# Mutational analysis of a minibinder against a bacterial ACT domain-containing protein

The target is a bacterial ACT domain-containing protein.

Target sequence: MCRQELEGVVLKMVEKSFMVRQVAVFLDNRPGSLAEIARHLANRDINLHALSLAGTRDFETVRLIAADPDACGKALNEAQYHFIETDVLAVEVADKPGGLADVLEIIAQEHLNVEYMYAMVEKKEGFAVIILRVDDPLKACMVLHAKGVKLLAEEDIASL

Starting binder sequence: MRPITLDDVQRVARERGIEITIEKAELIYHIMRKRGLPVEEIERVLRRYPRLSMRELLEIASQ

Here is the predicted structure of the unmutated complex.
């Protein structure tokens, strides 16, 4: 096994350890559409830790971090919503000026592009969690982990 | 045969010089997964759909 192949295996293992499951829902951006999905999920006791909207006048992508992404996906399927599941990073940052900048500077130094990011609703004493998607998620996981930045795992999200 | 991933779609787009937004890549990925299209079809799909609006892509996903 050459060095490149061994490094590929290590990257795969790190990715599985340090990524969380995101649900992205595709909606027509019409009055009431967001309220409808929020009510639908609430009626099924789907607990959300984070939500982000990205869109245009006619279209909206709603990105969600649910405590139970399987239950979330099932609920969305029952209502025939179009959605995907994406692996994203959940990055702990110091909840003070410079905390986020420190992480983003690491990302920039490695020539990674941030596709999107958003904050989790809940905070712990002294830190916040940022949901982050970059153009090379495996590299981002490795670089941040190597720099001592804490990445939440899926079980961490479930226990919040 | 493993299911395609969003990373597969983005990787093929980069390798072929096809510029798309992350939101378009996500919706194209959704269409491909829903229709059971394999990784070998990514380039063909990417070349057909990038000019379409998000609304047009959502209509395709609904068919």
């Amino acid at each position: 096994m050459c060095r490149q192949e061994l490094e590929g295996v290590v990257l795969k293992m790190v990715e599985k350890s340090f990524m969380v499951r995101q649900v992205a829902v595709f909606l027509d951006n019409r009055p009431g559409s967001l309220a409808e999905i929020a009510r639908h999920l609430a009626n099924r006791d789907i607990n959300l830790h984070a939500l982000s909207l990205a869109g245009t006048r006619d279209f909206e992508t709603v990105r969600l971090i649910a405590a139970d992404p399987d239950a979330c996906g099932k609920a969305l399927n029952e209502a025939q919503y179009h959605f995907i599941e994406t692996d994203v990073l959940a990055v702990e940052v110091a909840d003070k000026p410079g905390g986020l900048a420190d992480v983003l500077e690491i990302i920039a130094q490695e020539h990674l592009n941030v596709e999107y990011m958003y904050a989790m609703v809940e905070k712990k004493e002294g830190f916040a969690v940022i949901i982050l998607r970059v153009d090379d998620p495996l590299k981002a996981c490795m670089v941040l982990h190597a720099k001592g930045v804490k990445l939440l795992a899926e079980e961490d999200i479930a226990s919040l | 045969m493993r299911p395609i991933t969003l990373d597969d779609v983005q990787r093929v787009a980069r390798e072929r010089g096809i510029e798309i937004t992350i939101e378009k890549a996500e919706l194209i990925y959704h269409i491909m997964r829903k229709r059971g299209l394999p990784v070998e079809e990514i380039e063909r799909v990417l070349r057909r759909y990038p000019r379409l609006s998000m609304r047009e892509l959502l209509e395709i996903a609904s068919q």

All structures and outcomes described here are computed predictions, and none has been tested experimentally.

## M to L at position 54, S to T at position 62

This variant's predicted binding parallels that of the template, the best design so far, which at this point is the starting binder and remains so. In the binder's fourth helix, L54 keeps the methionine's contact with target F59 and adds one with D28, while T62 loses the serine's hydrogen bond to target H82. Gains and losses may offset each other.

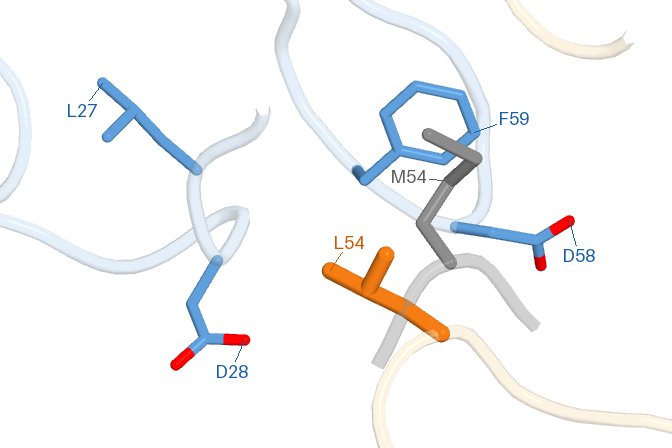
M to L at position 54 near target L27, D28, D58 and F59, with the old binder laid onto the new pose, the old side chain gray, the new one orange and target residues blue. Dashes in these pictures mark polar contacts in a single prediction; the discussion ignores those that don't recur across predictions.

## Q to F at position 10, Y to W at position 29, S to H at position 62

What follows from these mutations is a predicted impairment of binding. Binder W29 extends the tyrosine's packing from target I84 to T86, and binder H62 still hydrogen-bonds to target H82. The clearest loss is in the first helix, where phenylalanine cannot replace the hydrogen bonds from binder Q10 to target E115 and R133.

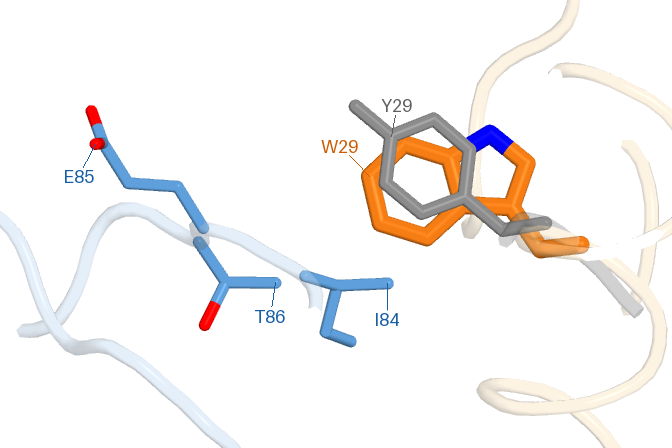
Y to W at position 29, beside target I84, E85 and T86.

## I to V at position 22, E to L at position 26, K to L at position 34

These second-helix mutations produce much weaker predicted binding. The variant cannot be placed reliably on the target, so its contacts are unknown. In the template, binder I22 rests against target E115 and Y116, and binder K34 only grazes H82. Binder E26 packs against target F26 and I84 and forms a salt bridge with R63. Leucine cannot supply that charge, a plausible but unisolated cause.

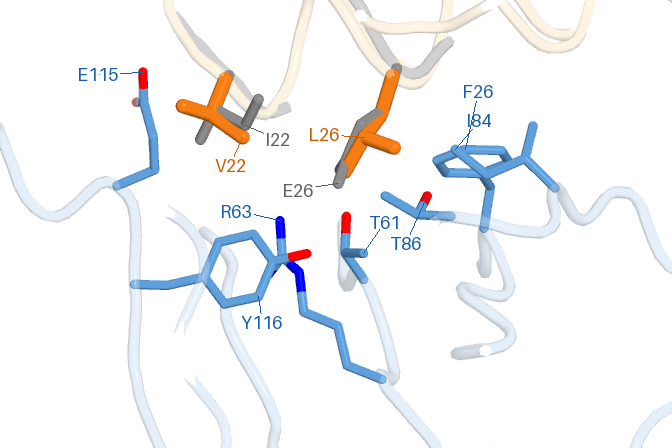
E to L at position 26 and I to V at position 22, laid onto the template's pose near target F26, R63, I84, E115 and Y116.

## H to R at position 30, M to T at position 54

Following these mutations, modelled binding is greatly reduced. Binder R30 preserves the histidine's packing against target F26, H82 and I84 and its hydrogen bonds to H82 and the F83 backbone. Binder T54 keeps target F59 and gains a hydrogen bond to D58. The damage may be indirect, since binder E23 loses its salt bridge to target R63, and binder L58 and S62 both release H82.

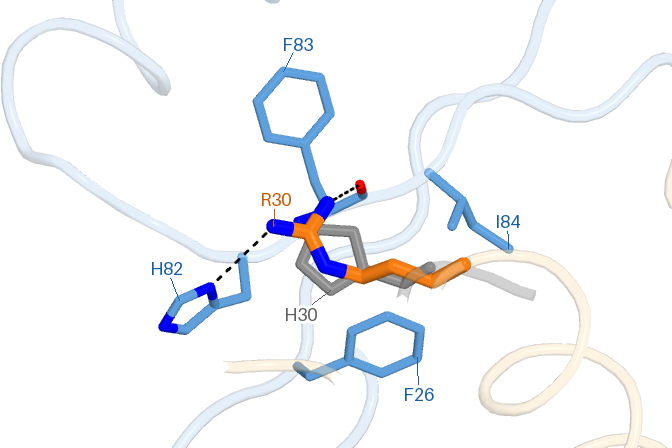
H to R at position 30, among target F26, H82, F83 and I84.

## I to T at position 22, R to A at position 55

This pair is predicted to make little difference to binding, and the template stays. Binder T22 packs against target E115 and Y116 as isoleucine does, suggesting that a smaller branched side chain suffices. Binder A55 gives up the arginine's salt bridge to target D28, which therefore appears dispensable.

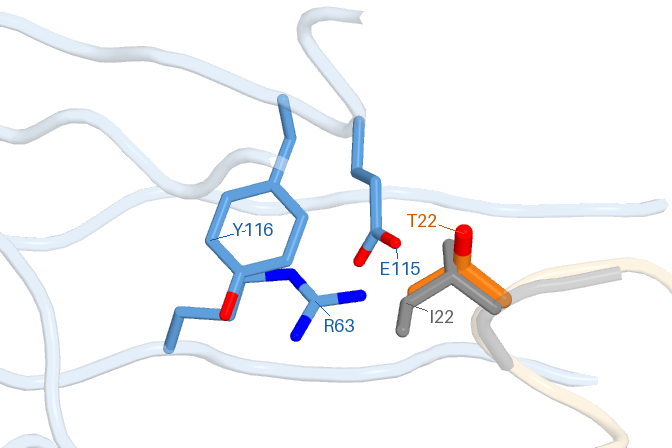
I to T at position 22, near target R63, E115 and Y116.

## Q to M at position 10, L to Y at position 27

In brief, the predicted binding is much worse. Binder M10 lacks the glutamine's amide and loses the hydrogen bonds to target E115 and R133. Binder Y27 meets target F26 and F59 as leucine does, but binder L58 loses F59. Either the missing polar contacts or an ill-fitting ring could be responsible.

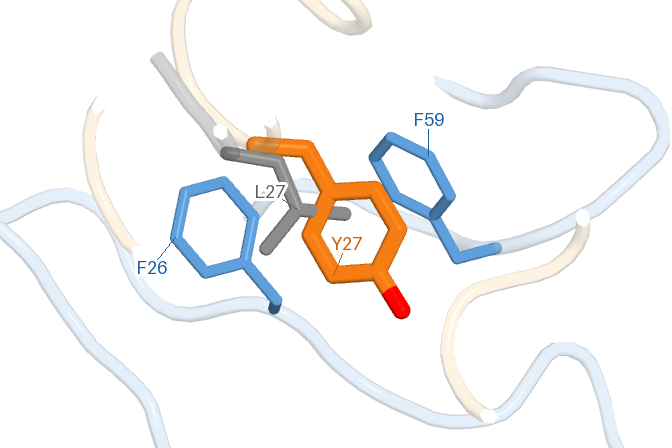
L to Y at position 27, against target F26 and F59.

## I to R at position 22, E to S at position 23, L to F at position 27

This variant falls far short of the template in predicted binding. Binder R22 gains a salt bridge to target E115 but brings positive charge close to R63. Binder S23 trades the glutamate's bridge to R63 for a hydrogen bond to target T61, and binder E26 loses its bridge too. Leaving R63 without either acidic partner is probably costly. Meanwhile, binder F27 shifts from target F59 to H82, and binder Q10 loses its hydrogen bonds.

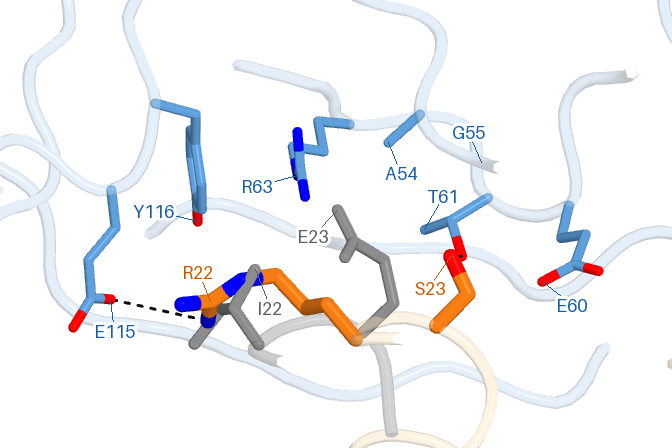
I to R at position 22 and E to S at position 23, near target T61, R63, E115 and Y116.

## E to Y at position 26, L to I at position 27

The predicted consequence is a severe impairment of binding, and no reliable bound arrangement emerges. Tyrosine removes the charge that binder E26 offers target R63, while isoleucine moves the branch point of the side chain facing target F26 and F59. Both variants lacking E26 have failed to settle on the target, which implicates the glutamate without isolating it.

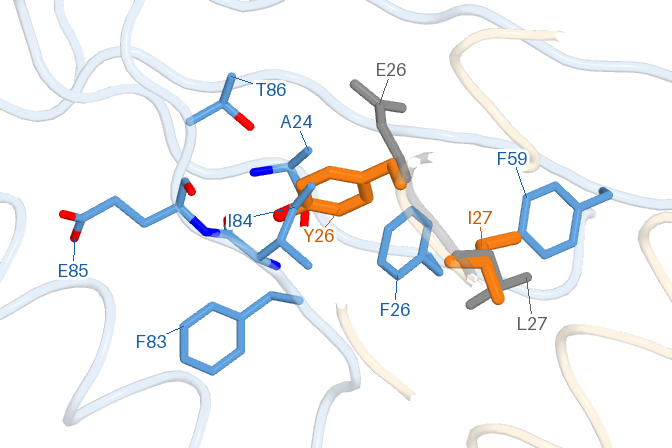
E to Y at position 26 and L to I at position 27, laid onto the template's pose near target F26, F59 and I84.

## D to G at position 7, L to M at position 58

These mutations produce weaker predicted binding. Binder M58 retains the leucine's contacts with target F59 and H82 and adds F26. Glycine, however, removes the salt bridge from binder D7 to target R133 and may loosen the first helix, making it the likelier liability.

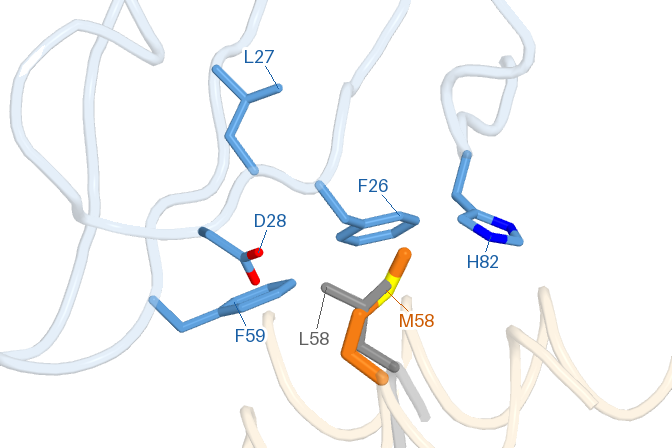
L to M at position 58, among target F26, L27, D28, F59 and H82.

## D to E at position 7, E to R at position 59

Following these mutations, predicted binding is enhanced, and both enter the template. Binder E7 keeps the salt bridge to target R133, with a longer side chain that may reach it more comfortably. Binder position 59 has no consistent target contact before or after. New packing of binder E23, R55 and A61 against target A54, D58 and H82, respectively, may contribute, although binder Q10 loses its bond to R133.

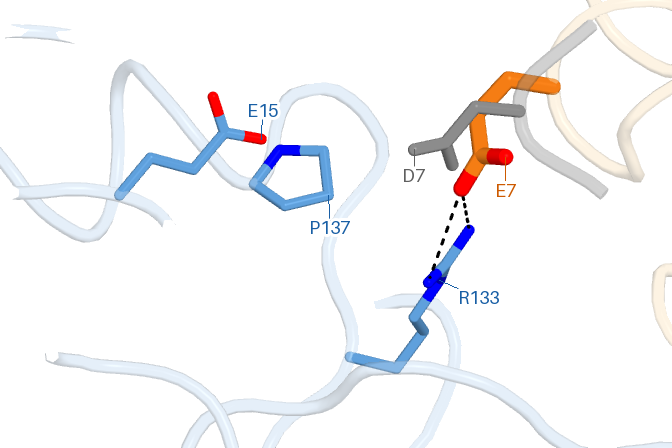
D to E at position 7, near target E15, R133 and P137.

## H to E at position 30, A to V at position 61

This pair is predicted to impair binding severely. Binder E30 still packs against target F26 and I84, but loses the histidine's contacts with H82 and its hydrogen bond to the F83 backbone. A carboxylate cannot donate hydrogen bonds as the imidazole ring does, which may explain the decline. Binder V61, like alanine, touches target H82.

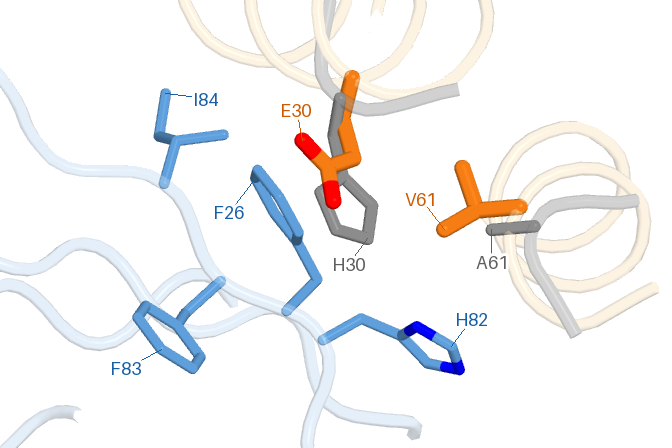
H to E at position 30 and A to V at position 61, around target F26, H82, F83 and I84.

## I to V at position 22, V to A at position 45, R to S at position 55

The prediction here is better binding, and all three mutations are carried forward. Binder V22 maintains the packing against target E115 and Y116, so valine alone is unlikely to explain the earlier failure that included it. Binder S55 replaces the arginine's salt bridges to target D28 and D58 with a hydrogen bond to D28. Its small size may let the fourth helix sit closer, as binder L58 now reaches target L27. Binder position 45, in the third helix, makes no lasting contact either way.

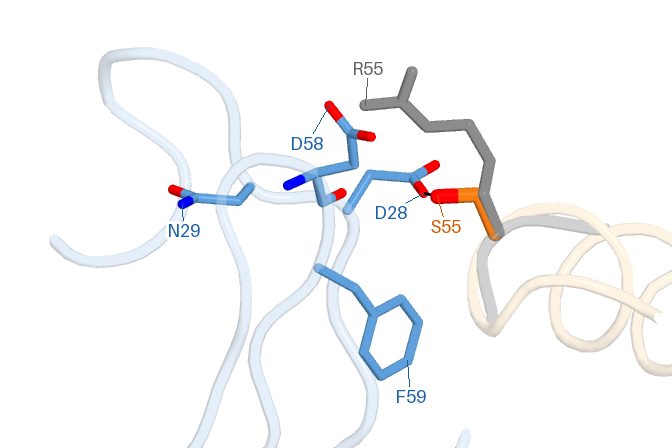
R to S at position 55, near target D28, N29, D58 and F59.

## R to I at position 14, A to G at position 61

This variant underperforms the template in predicted binding. Binder I14 loses only the arginine's marginal contact with target D135, whereas binder G61 loses the methyl group resting on H82. Glycine may also unsettle the fourth helix, where binder S55 releases target D28 and binder L58 releases F26.

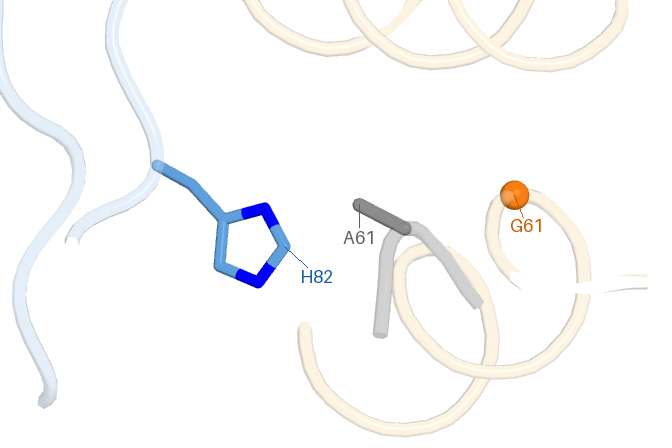
A to G at position 61, beside target H82.

## L to N at position 37, P to H at position 50

What follows is a predicted enhancement of binding, and the template takes both mutations. Binder position 37 lies in a loop and position 50 in the third helix, and neither engages the target consistently before or after. The contacts do not explain the gain, which might arise within the binder's own fold.

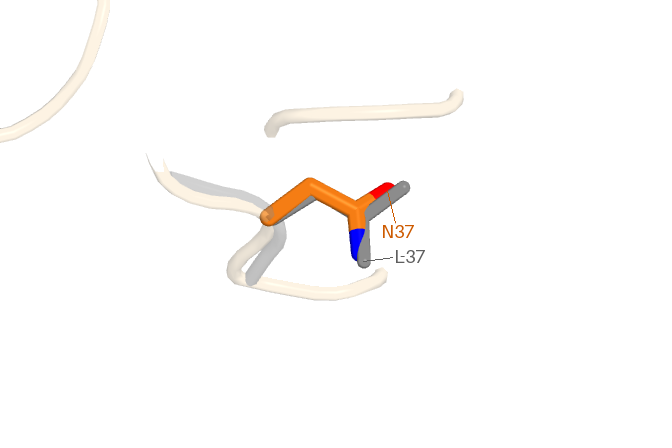
L to N at position 37, with no target residue close enough to be drawn.

## Q to N at position 10, Y to L at position 29, M to F at position 54

These mutations produce far weaker predicted binding. Binder N10, apparently too short, loses the hydrogen bond to target E115, and binder L29 scarcely reaches I84, against which tyrosine packs. Binder F54 contacts target F26 as well as F59 but may crowd its neighbours, since binder L58 loses F59 and binder S55 loses D28.

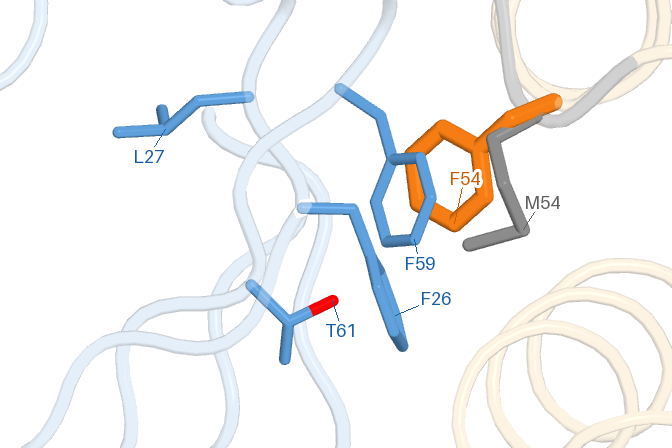
M to F at position 54, near target F26, L27, F59 and T61.

## L to E at position 6, L to G at position 27

Following these mutations, computed binding is sharply reduced. Binder E6, replacing a leucine at the edge of the interface, bridges to target R133 but sits near the like-charged E115. Binder G27 forfeits nearly all the leucine's packing against target F26 and may weaken the second helix, where binder E23 loses contact with target A54 and T61.

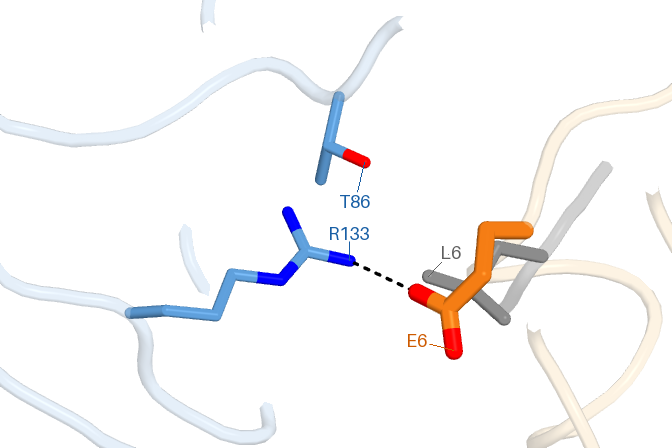
L to E at position 6, near target T86 and R133.

## H to S at position 30, A to L at position 61

This pair is predicted to impair binding, leaving the template unchanged. Binder S30 only brushes target F26 and I84 and loses the histidine's hydrogen bonds to H82 and the F83 backbone. Binder L61 reaches target F26 as well as H82, which may compensate in part.

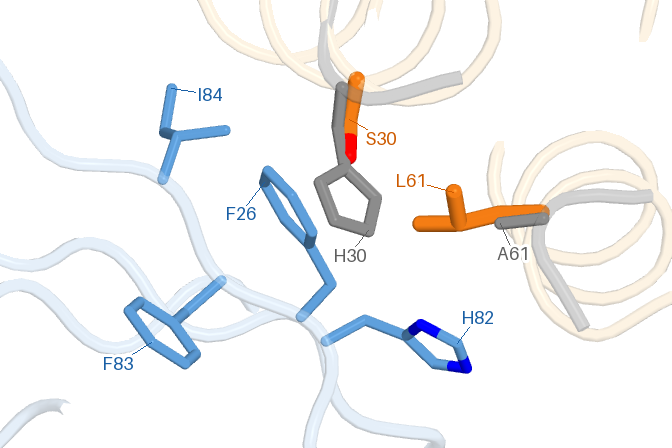
H to S at position 30 and A to L at position 61, around target F26, H82, F83 and I84.

## The final design and the target's preferences

The best design overall carries D to E at position 7, I to V at position 22, L to N at position 37, V to A at position 45, P to H at position 50, R to S at position 55 and E to R at position 59. Its predicted binding is far better than the starting binder's, and its interface is modelled with confidence.

Final binder sequence: MRPITLEDVQRVARERGIEITVEKAELIYHIMRKRGNPVEEIERALRRYHRLSMSELLRIASQ

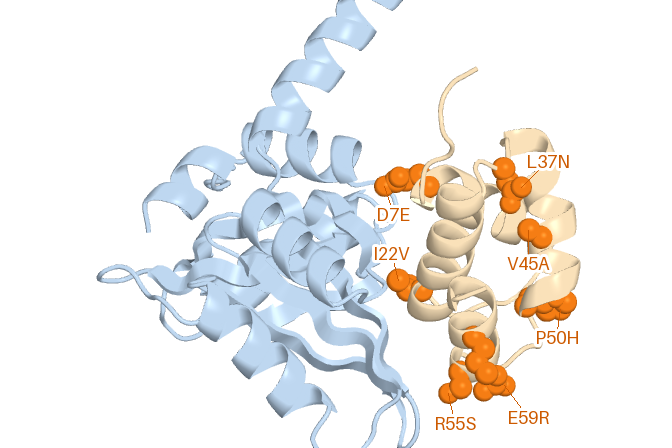
The final complex, with the target pale blue, the binder pale orange and side chains that differ from the start as orange spheres.

Because every variant combines mutations, preferences at single positions are inferences. The predictions favor a second helix that covers the target's strand residues F26 and I84, with leucine at binder position 27, an aromatic residue at 29, and histidine at 30 to hydrogen-bond with target H82 and the F83 backbone. They favor glutamates at binder positions 23 and 26 for target R63, and a compact branched residue at 22 against target E115 and Y116.

In the binder's first helix, the preference is for an acid at position 7 facing target R133 and glutamine at 10 reaching E115. In the fourth, it is for aliphatic side chains at 54 and 58 against target F59, a small polar residue such as serine at 55 for D28, and alanine at 61 and serine at 62 beside H82. The predictions disfavor replacing binder Q10, E26, L27 or H30, placing like charges near target R63 or E115, and introducing glycine into the contacting helices.